# Shaping a minibinder against an acyl dehydratase

Target, an acyl dehydratase from Pseudomonadota: MSETAAILSQPGKLYLDDLQPGQHHVTGTRTLDADAIKAFAAQFDPQPFHLDEEAAATSFFGGLAASGWHTAATTMRLMVDGLPIAGGVIGAGVEMSWPTPTRPGDTLQAHCEILEVRPSRSRPDRGMVTIRTETRNQRDEVVQLMTTKVVVFRRPAGA

Starting minibinder, 81 residues: SRYYVGKARKIILDLGDNFYLYLFFFPVLYVDKNGERRYTTKVIFIAGYGDDGRTPDEIEALARDIMEDYFDEWLDDYFDN

The site centres on a target strand, Val89 to Val94, which pairs with the binder's fourth strand. On one side, the binder's sheet meets target helices carrying Phe44, Met76, Arg77 and Asp81. On the other, its helix covers target Met128, Val151 and Phe153 and reaches an arginine-rich loop.

All structures and outcomes here are computed rather than measured, so they may be mistaken. Each round mutates the incumbent, the best design so far. Residues belong to the binder unless labelled as the target's.

## The two flanks of the site

Round 1. How do Leu13 to Ala, Phe19 to Ala and Tyr49 to Glu alter the interaction? Leu13 touches target Phe44, Phe19 rests against target Arg77 and Val80, and Tyr49 hydrogen-bonds to target Asp81.

Result: The predicted interaction is greatly diminished. Ala13 loses contact, Ala19 keeps only target Arg77, and Glu49 puts negative charge beside target Asp81. Lost packing and repulsion probably both contribute.

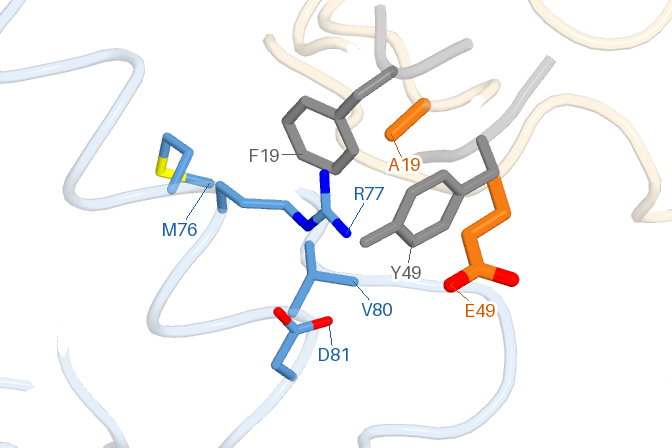
Phe19 to Ala and Tyr49 to Glu near target Arg77, Val80 and Asp81, with old side chains gray, new ones orange and target residues blue. The close-ups each come from a single predicted structure, whose polar contacts are dashed; only those that persist from model to model count as bonds in the text.

Round 2. Do Asp17 to Glu and Glu73 to Gln make a stronger binder? Asp17 forms a salt bridge with target Arg77, while Glu73 bonds to target Ser120 and Arg121.

Result: Yes, it is predicted to be stronger, and both mutations carry forward. Glu17 bridges to target Arg30 and Arg77, whereas Gln73 only grazes the target. Glutamate's longer reach at 17 may outweigh the lost bonds, though neither mutation is tested alone.

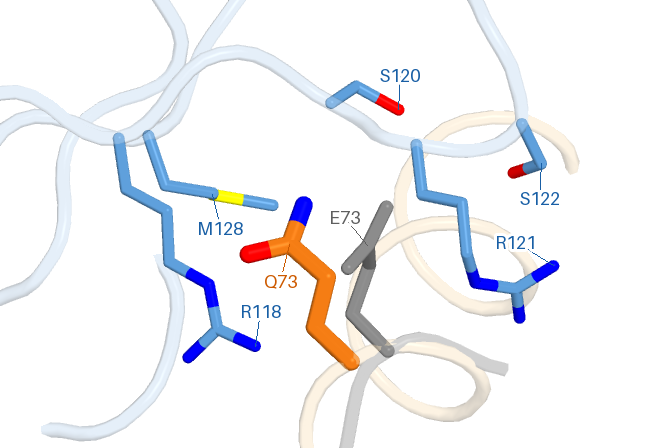
Glu73 to Gln near target Arg118, Ser120 and Arg121.

Round 3. With Val5 to Ile and Tyr70 to Leu, is binding better, worse or the same? Val5 has no lasting target contact; Tyr70 covers target Ala92, Gly93, Met128 and Lys149.

Result: Better, as modelled, making this the incumbent. Ile5 stays off the interface and Leu70 keeps only target Met128, but Leu62 and Ile66 gain contact with target Phe153. A smaller residue at 70 may let the helix settle.

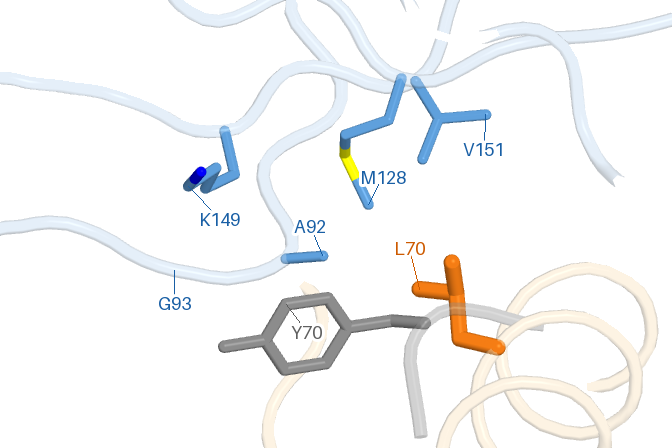
Tyr70 to Leu near target Ala92, Met128 and Lys149.

## The binder's sheet and its surroundings

Round 4. Do Phe45 to Val and Asp77 to Glu improve binding? Phe45 nestles among target Met76, Gly91, Val94 and Thr148; Asp77 pairs with target Arg121.

Result: No, a large predicted regression. Val45 retains only the backbone hydrogen bond to target Gly91, and Glu77 switches to target Arg118. Losing the ring's packing is the likelier cause.

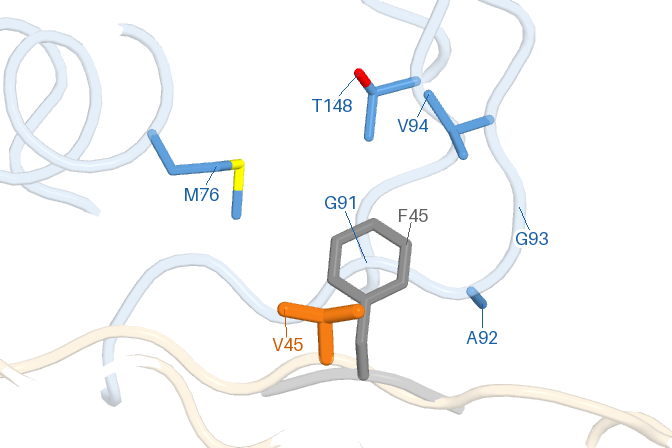
Phe45 to Val near target Met76, Val94 and Thr148.

Round 5. With Asp14 to Ala and Leu15 to Asn, would the design bind less well? Asp14 brushes target Phe44; Leu15 touches target Ala73, and its backbone bonds to target Arg77.

Result: Yes, much less well by prediction. Ala14 has no stable contact, Asn15 merely skims target Arg77, and Gly16 loses its bond to that arginine. A polar amide probably replaces leucine's hydrophobic surface poorly.

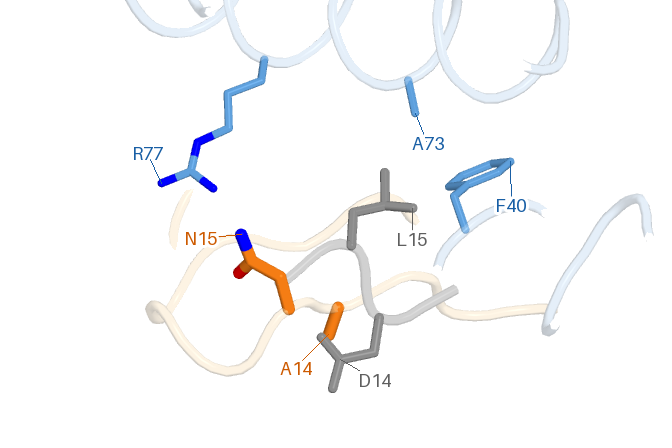
Leu15 to Asn and Asp14 to Ala near target Phe40, Ala73 and Arg77.

Round 6. Good or bad for binding: Tyr49 to Leu with Asp65 to Thr? Tyr49 touches target Val80 and bonds to target Asp81; Asp65 pairs with target Arg123 and Arg126.

Result: Very bad, as computed. Leu49 only grazes target Gly87, Thr65 scarcely reaches the arginines, and Arg54 also lets go of target Gly87. Losing polar anchors on both flanks plausibly explains the drop.

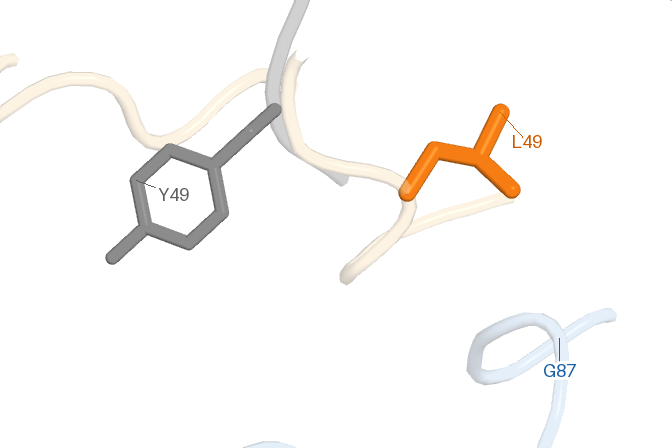
Tyr49 to Leu near target Gly87, with the old binder overlaid on the new pose.

Round 7. How do Phe45 to His, Ala47 to Leu and Leu62 to Tyr alter the interaction? Phe45 and Ala47 share target Met76; Leu62 touches target Phe153.

Result: The modelled interaction is sharply diminished. His45 keeps only target Gly91. Leu47 adds target Val80 and Val89, and Tyr62 adds target Ile90, but Tyr49 loses packing. The added contacts apparently cannot offset these losses.

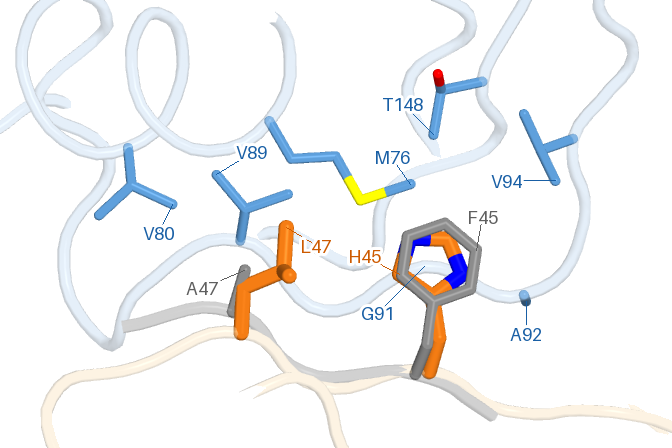
Phe45 to His and Ala47 to Leu near target Met76, Val80, Val89 and Gly91.

Round 8. Do Leu15 to Phe and Ala47 to His make a stronger binder? Leu15 touches target Ala73; Ala47 meets target Met76 and pairs backbones with target Val89.

Result: No, it is predicted to be weaker. Phe15 adds target Phe40 and Phe44, and His47 keeps alanine's contacts, but Phe45 loses target Met76. As in round 7, bulk at 47 may disturb its neighbours.

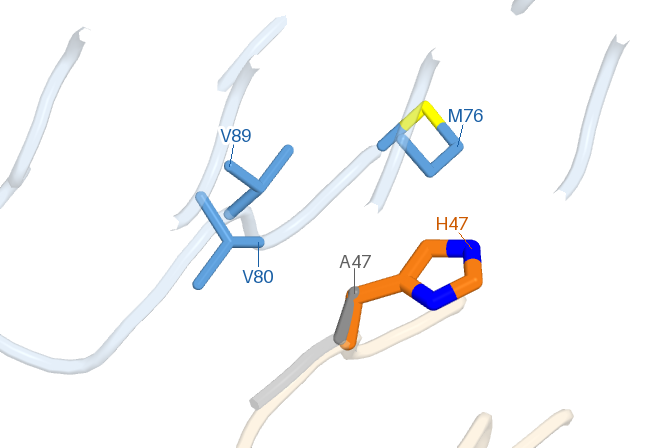
Ala47 to His near target Met76, Val80 and Val89.

## Along the target's central strand and adjoining loop

Round 9. With Arg54 to Glu and Met67 to Phe, is binding better, worse or the same? Arg54 hydrogen-bonds to the backbone of target Gly87; Met67 has no lasting target contact.

Result: Far worse, by prediction. Neither new residue engages the target. Glutamate cannot donate arginine's hydrogen bond, a likely cost, although Phe67 could act indirectly.

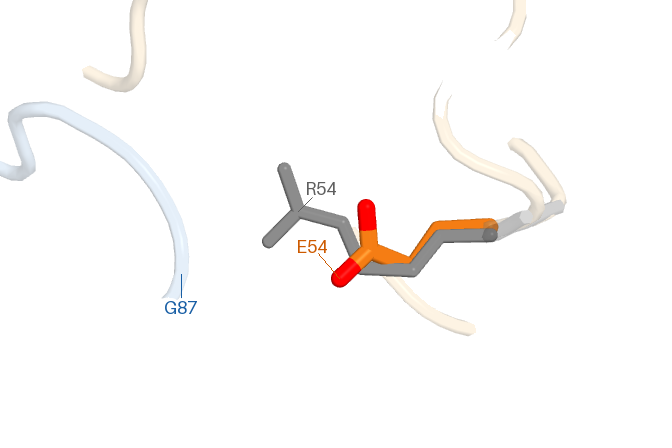
Arg54 to Glu near target Gly87.

Round 10. Do Leu13 to Ile and Leu70 to Trp improve binding? These leucines touch target Phe44 and Met128, respectively.

Result: No, a computed regression. Both contacts survive and Trp70 adds target Ala92, but Gln73 loses the hydrogen bonds it makes in the incumbent to target Ser120 and Arg121. The large ring may shift the helix.

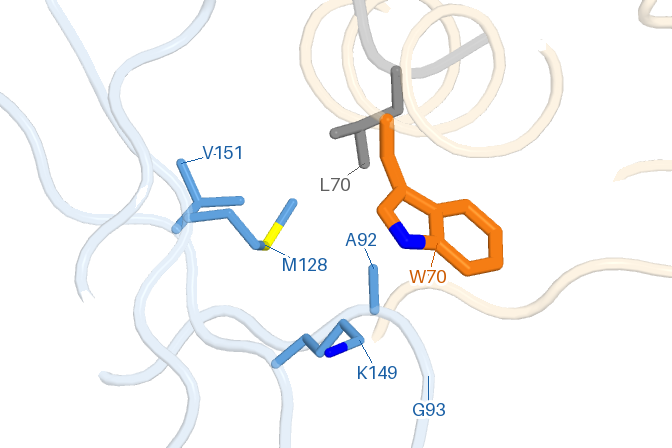
Leu70 to Trp near target Ala92 and Met128.

Round 11. With Leu13 to Asp and Phe45 to Val, would the design bind less well? Leu13 touches target Phe44; Phe45 sits among target Met76, Gly91, Val94 and Thr148.

Result: Yes, it is expected to bind far less well. Asp13 still meets target Phe44, while Val45 holds only target Gly91. This echoes round 4, and a charge against a nonpolar ring may add to the cost.

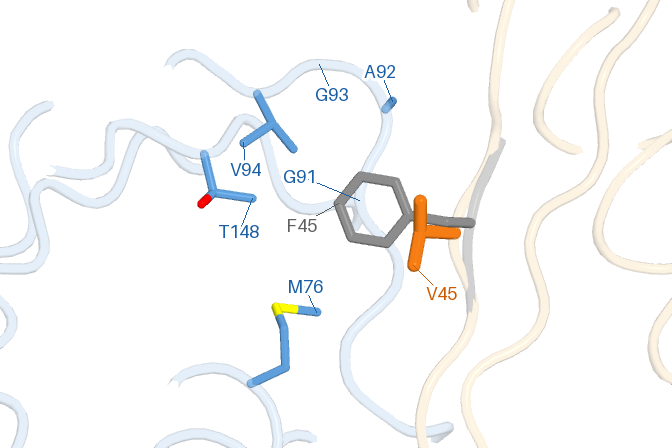
Phe45 to Val near target Met76, Gly91 and Val94.

Round 12. Good or bad for binding: Phe45 to Ala with Glu68 to Gln? Phe45 occupies that same patch; Glu68 brushes target Arg123.

Result: Bad, as modelled. Gln68 behaves much like glutamate, and Ala45 keeps only its backbone bond, again implicating the missing ring. The drop is smaller than in the valine rounds, but the accompanying mutations differ, so alanine is not necessarily preferable.

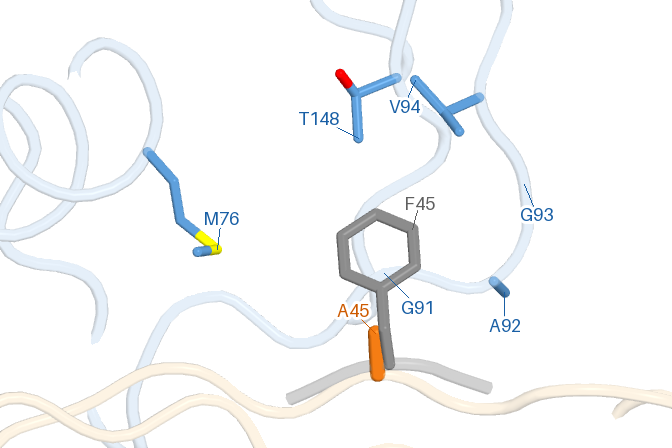
Phe45 to Ala near target Met76, Val94 and Thr148.

## The fourth strand, the following loop and the helix face

Round 13. How do Gly48 to Pro and Leu70 to Phe alter the interaction? Gly48 grazes target Val80; Leu70 rests on target Met128.

Result: The predicted interaction is greatly diminished. Pro48 makes only glancing contacts, Phe70 adds target Ala92, and Tyr49 loses target Asp81. Proline's constrained backbone may distort the strand.

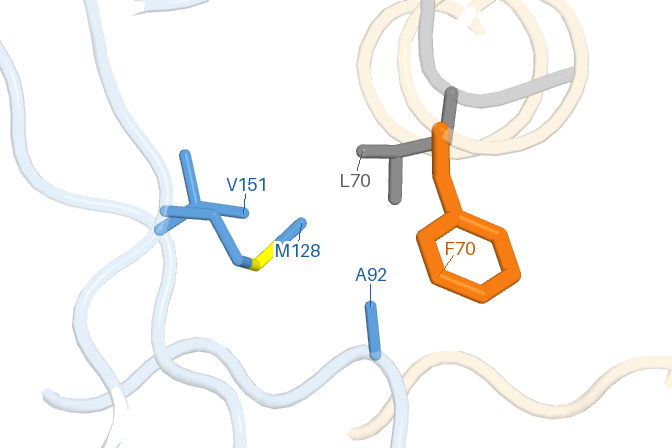
Leu70 to Phe near target Ala92, Met128 and Val151.

Round 14. Do Leu62 to Phe, Ile66 to Arg and Leu70 to Val make a stronger binder? Together, the old residues cover target Ile90, Met128, Val151 and Phe153.

Result: No, it is computed to be much weaker. The patch stays covered, but Arg66 lies near target Arg123 and Arg126. Charge repulsion is a plausible cause, though it is not isolated here.

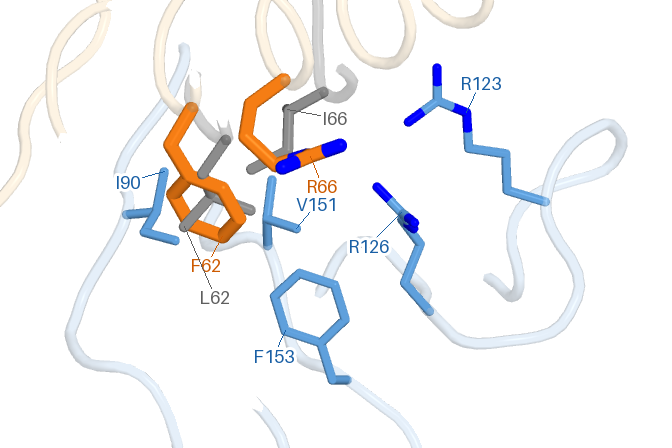
Ile66 to Arg and Leu62 to Phe near target Ile90, Arg123, Arg126 and Phe153.

Round 15. With Leu15 to Phe and Tyr49 to Trp, is binding better, worse or the same? Leu15 touches target Ala73; Tyr49 engages target Val80 and Asp81.

Result: Worse, by prediction. Phe15 again adds target Phe40 and Phe44, while Trp49 lies against target Arg77 and Val80. The extra aromatic surface may not compensate for the lost hydrogen bond to target Asp81.

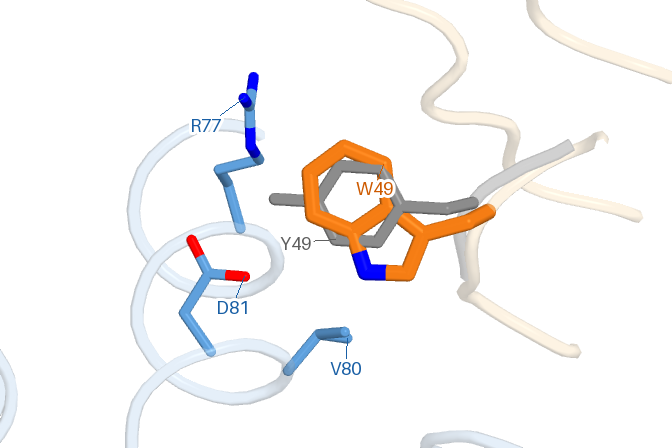
Tyr49 to Trp near target Arg77, Val80 and Asp81.

Round 16. Do Tyr49 to Phe and Leu70 to Phe improve binding? Tyr49 bonds to target Asp81; Leu70 touches target Met128.

Result: No, a modelled regression. Phe49 rests on target Arg77 instead, and Phe70 adds target Ala92. Tyrosine's hydroxyl probably matters, although bulk at 70 may share the blame.

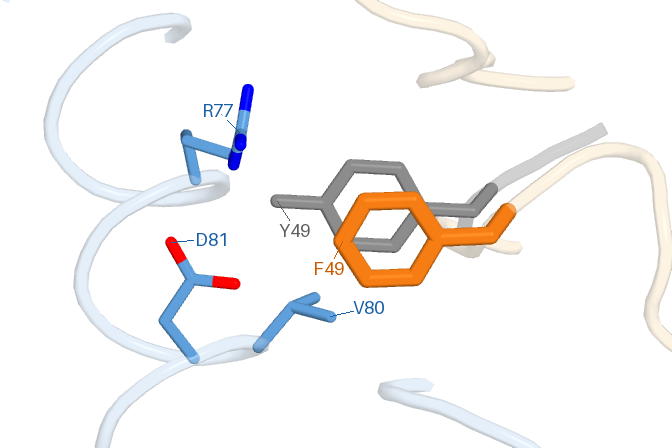
Tyr49 to Phe near target Arg77, Val80 and Asp81.

Round 17. With Ile59 to Leu, Ile66 to Val and Phe71 to Met, would the design bind less well? Of these, only Ile66 consistently contacts the target, at target Ile90, Val151 and Phe153.

Result: No, it is predicted to bind better and becomes the incumbent. Leu59 and Met71 stay off the interface, and Val66 keeps only target Val151. Leu62 gains target Ile90 and Asp69 settles against target Arg126, while Leu13 leaves target Phe44. Helix repacking may help, but the contacts offer no clear explanation.

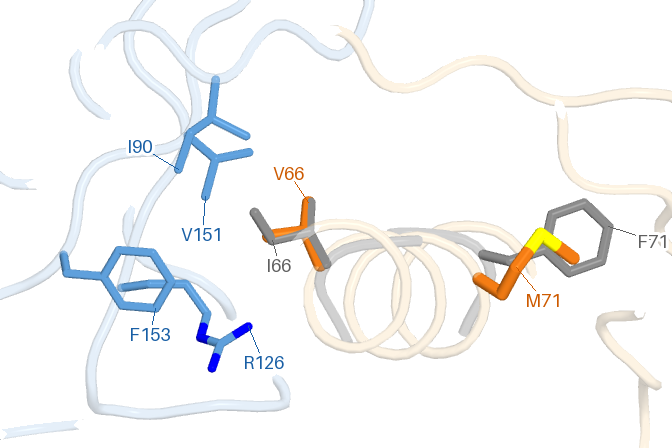
Ile66 to Val and Phe71 to Met, shown with target Ile90, Val151 and Phe153.

Round 18. Good or bad for binding: Asp14 to Leu with Arg54 to Met? Asp14 brushes target Phe44; Arg54 touches target Ile7 and bonds to target Gly87.

Result: Very bad, as predicted. Leu14 still only skims target Phe44, and Met54 loses contact. Together with round 9, this suggests that arginine's hydrogen bond matters.

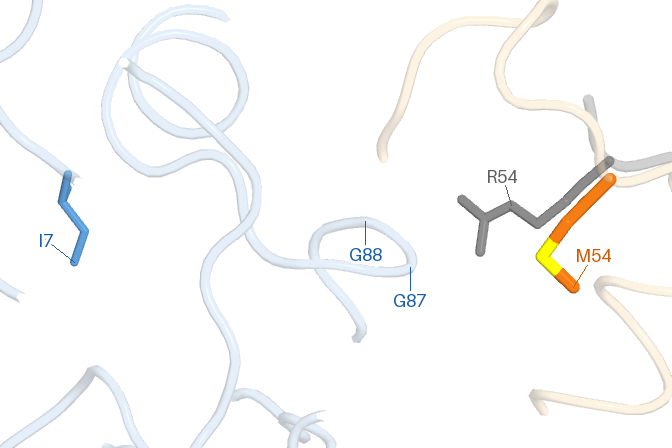
Arg54 to Met near target Ile7, Gly87 and Gly88.

## The whole interface

The best design comes from round 17 and is predicted to bind far better than the start. It carries Val5 to Ile, Asp17 to Glu, Ile59 to Leu, Ile66 to Val, Tyr70 to Leu, Phe71 to Met and Glu73 to Gln.

Final sequence: SRYYIGKARKIILDLGENFYLYLFFFPVLYVDKNGERRYTTKVIFIAGYGDDGRTPDELEALARDVMEDLMDQWLDDYFDN

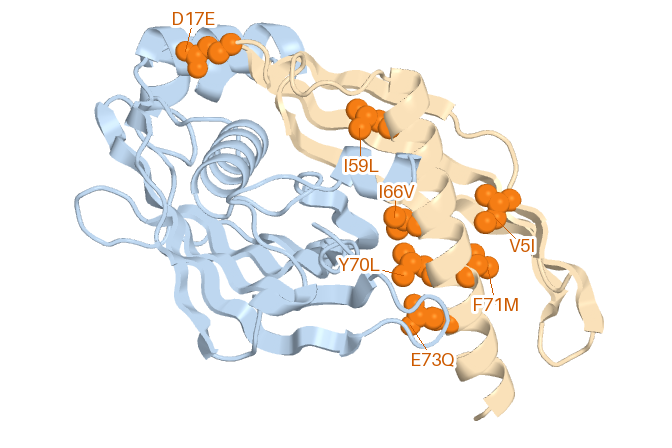
The final complex, with the target pale blue, the binder pale orange and side chains that differ from the start as orange spheres.

Because mutations come in groups, preferences at single positions are inferences. The predictions favor a binder strand paired with target Val89 and Gly91, carrying Phe45 against target Met76 and Val94, a small Ala47, and Tyr49 bonded to target Asp81. Around it, they favor hydrophobic Leu15 and Phe19, acidic Glu17 reaching target Arg30 and Arg77, and Arg54 donating a hydrogen bond to target Gly87.

On the helix, they favor modest aliphatic side chains at 62, 66 and 70, with Asp65 and Asp69 facing target Arg126. They argue against smaller or polar residues at 45, bulk at 47 or 70, proline at 48, replacing Tyr49 or Arg54, and placing like charges beside the target's Asp81 or arginines.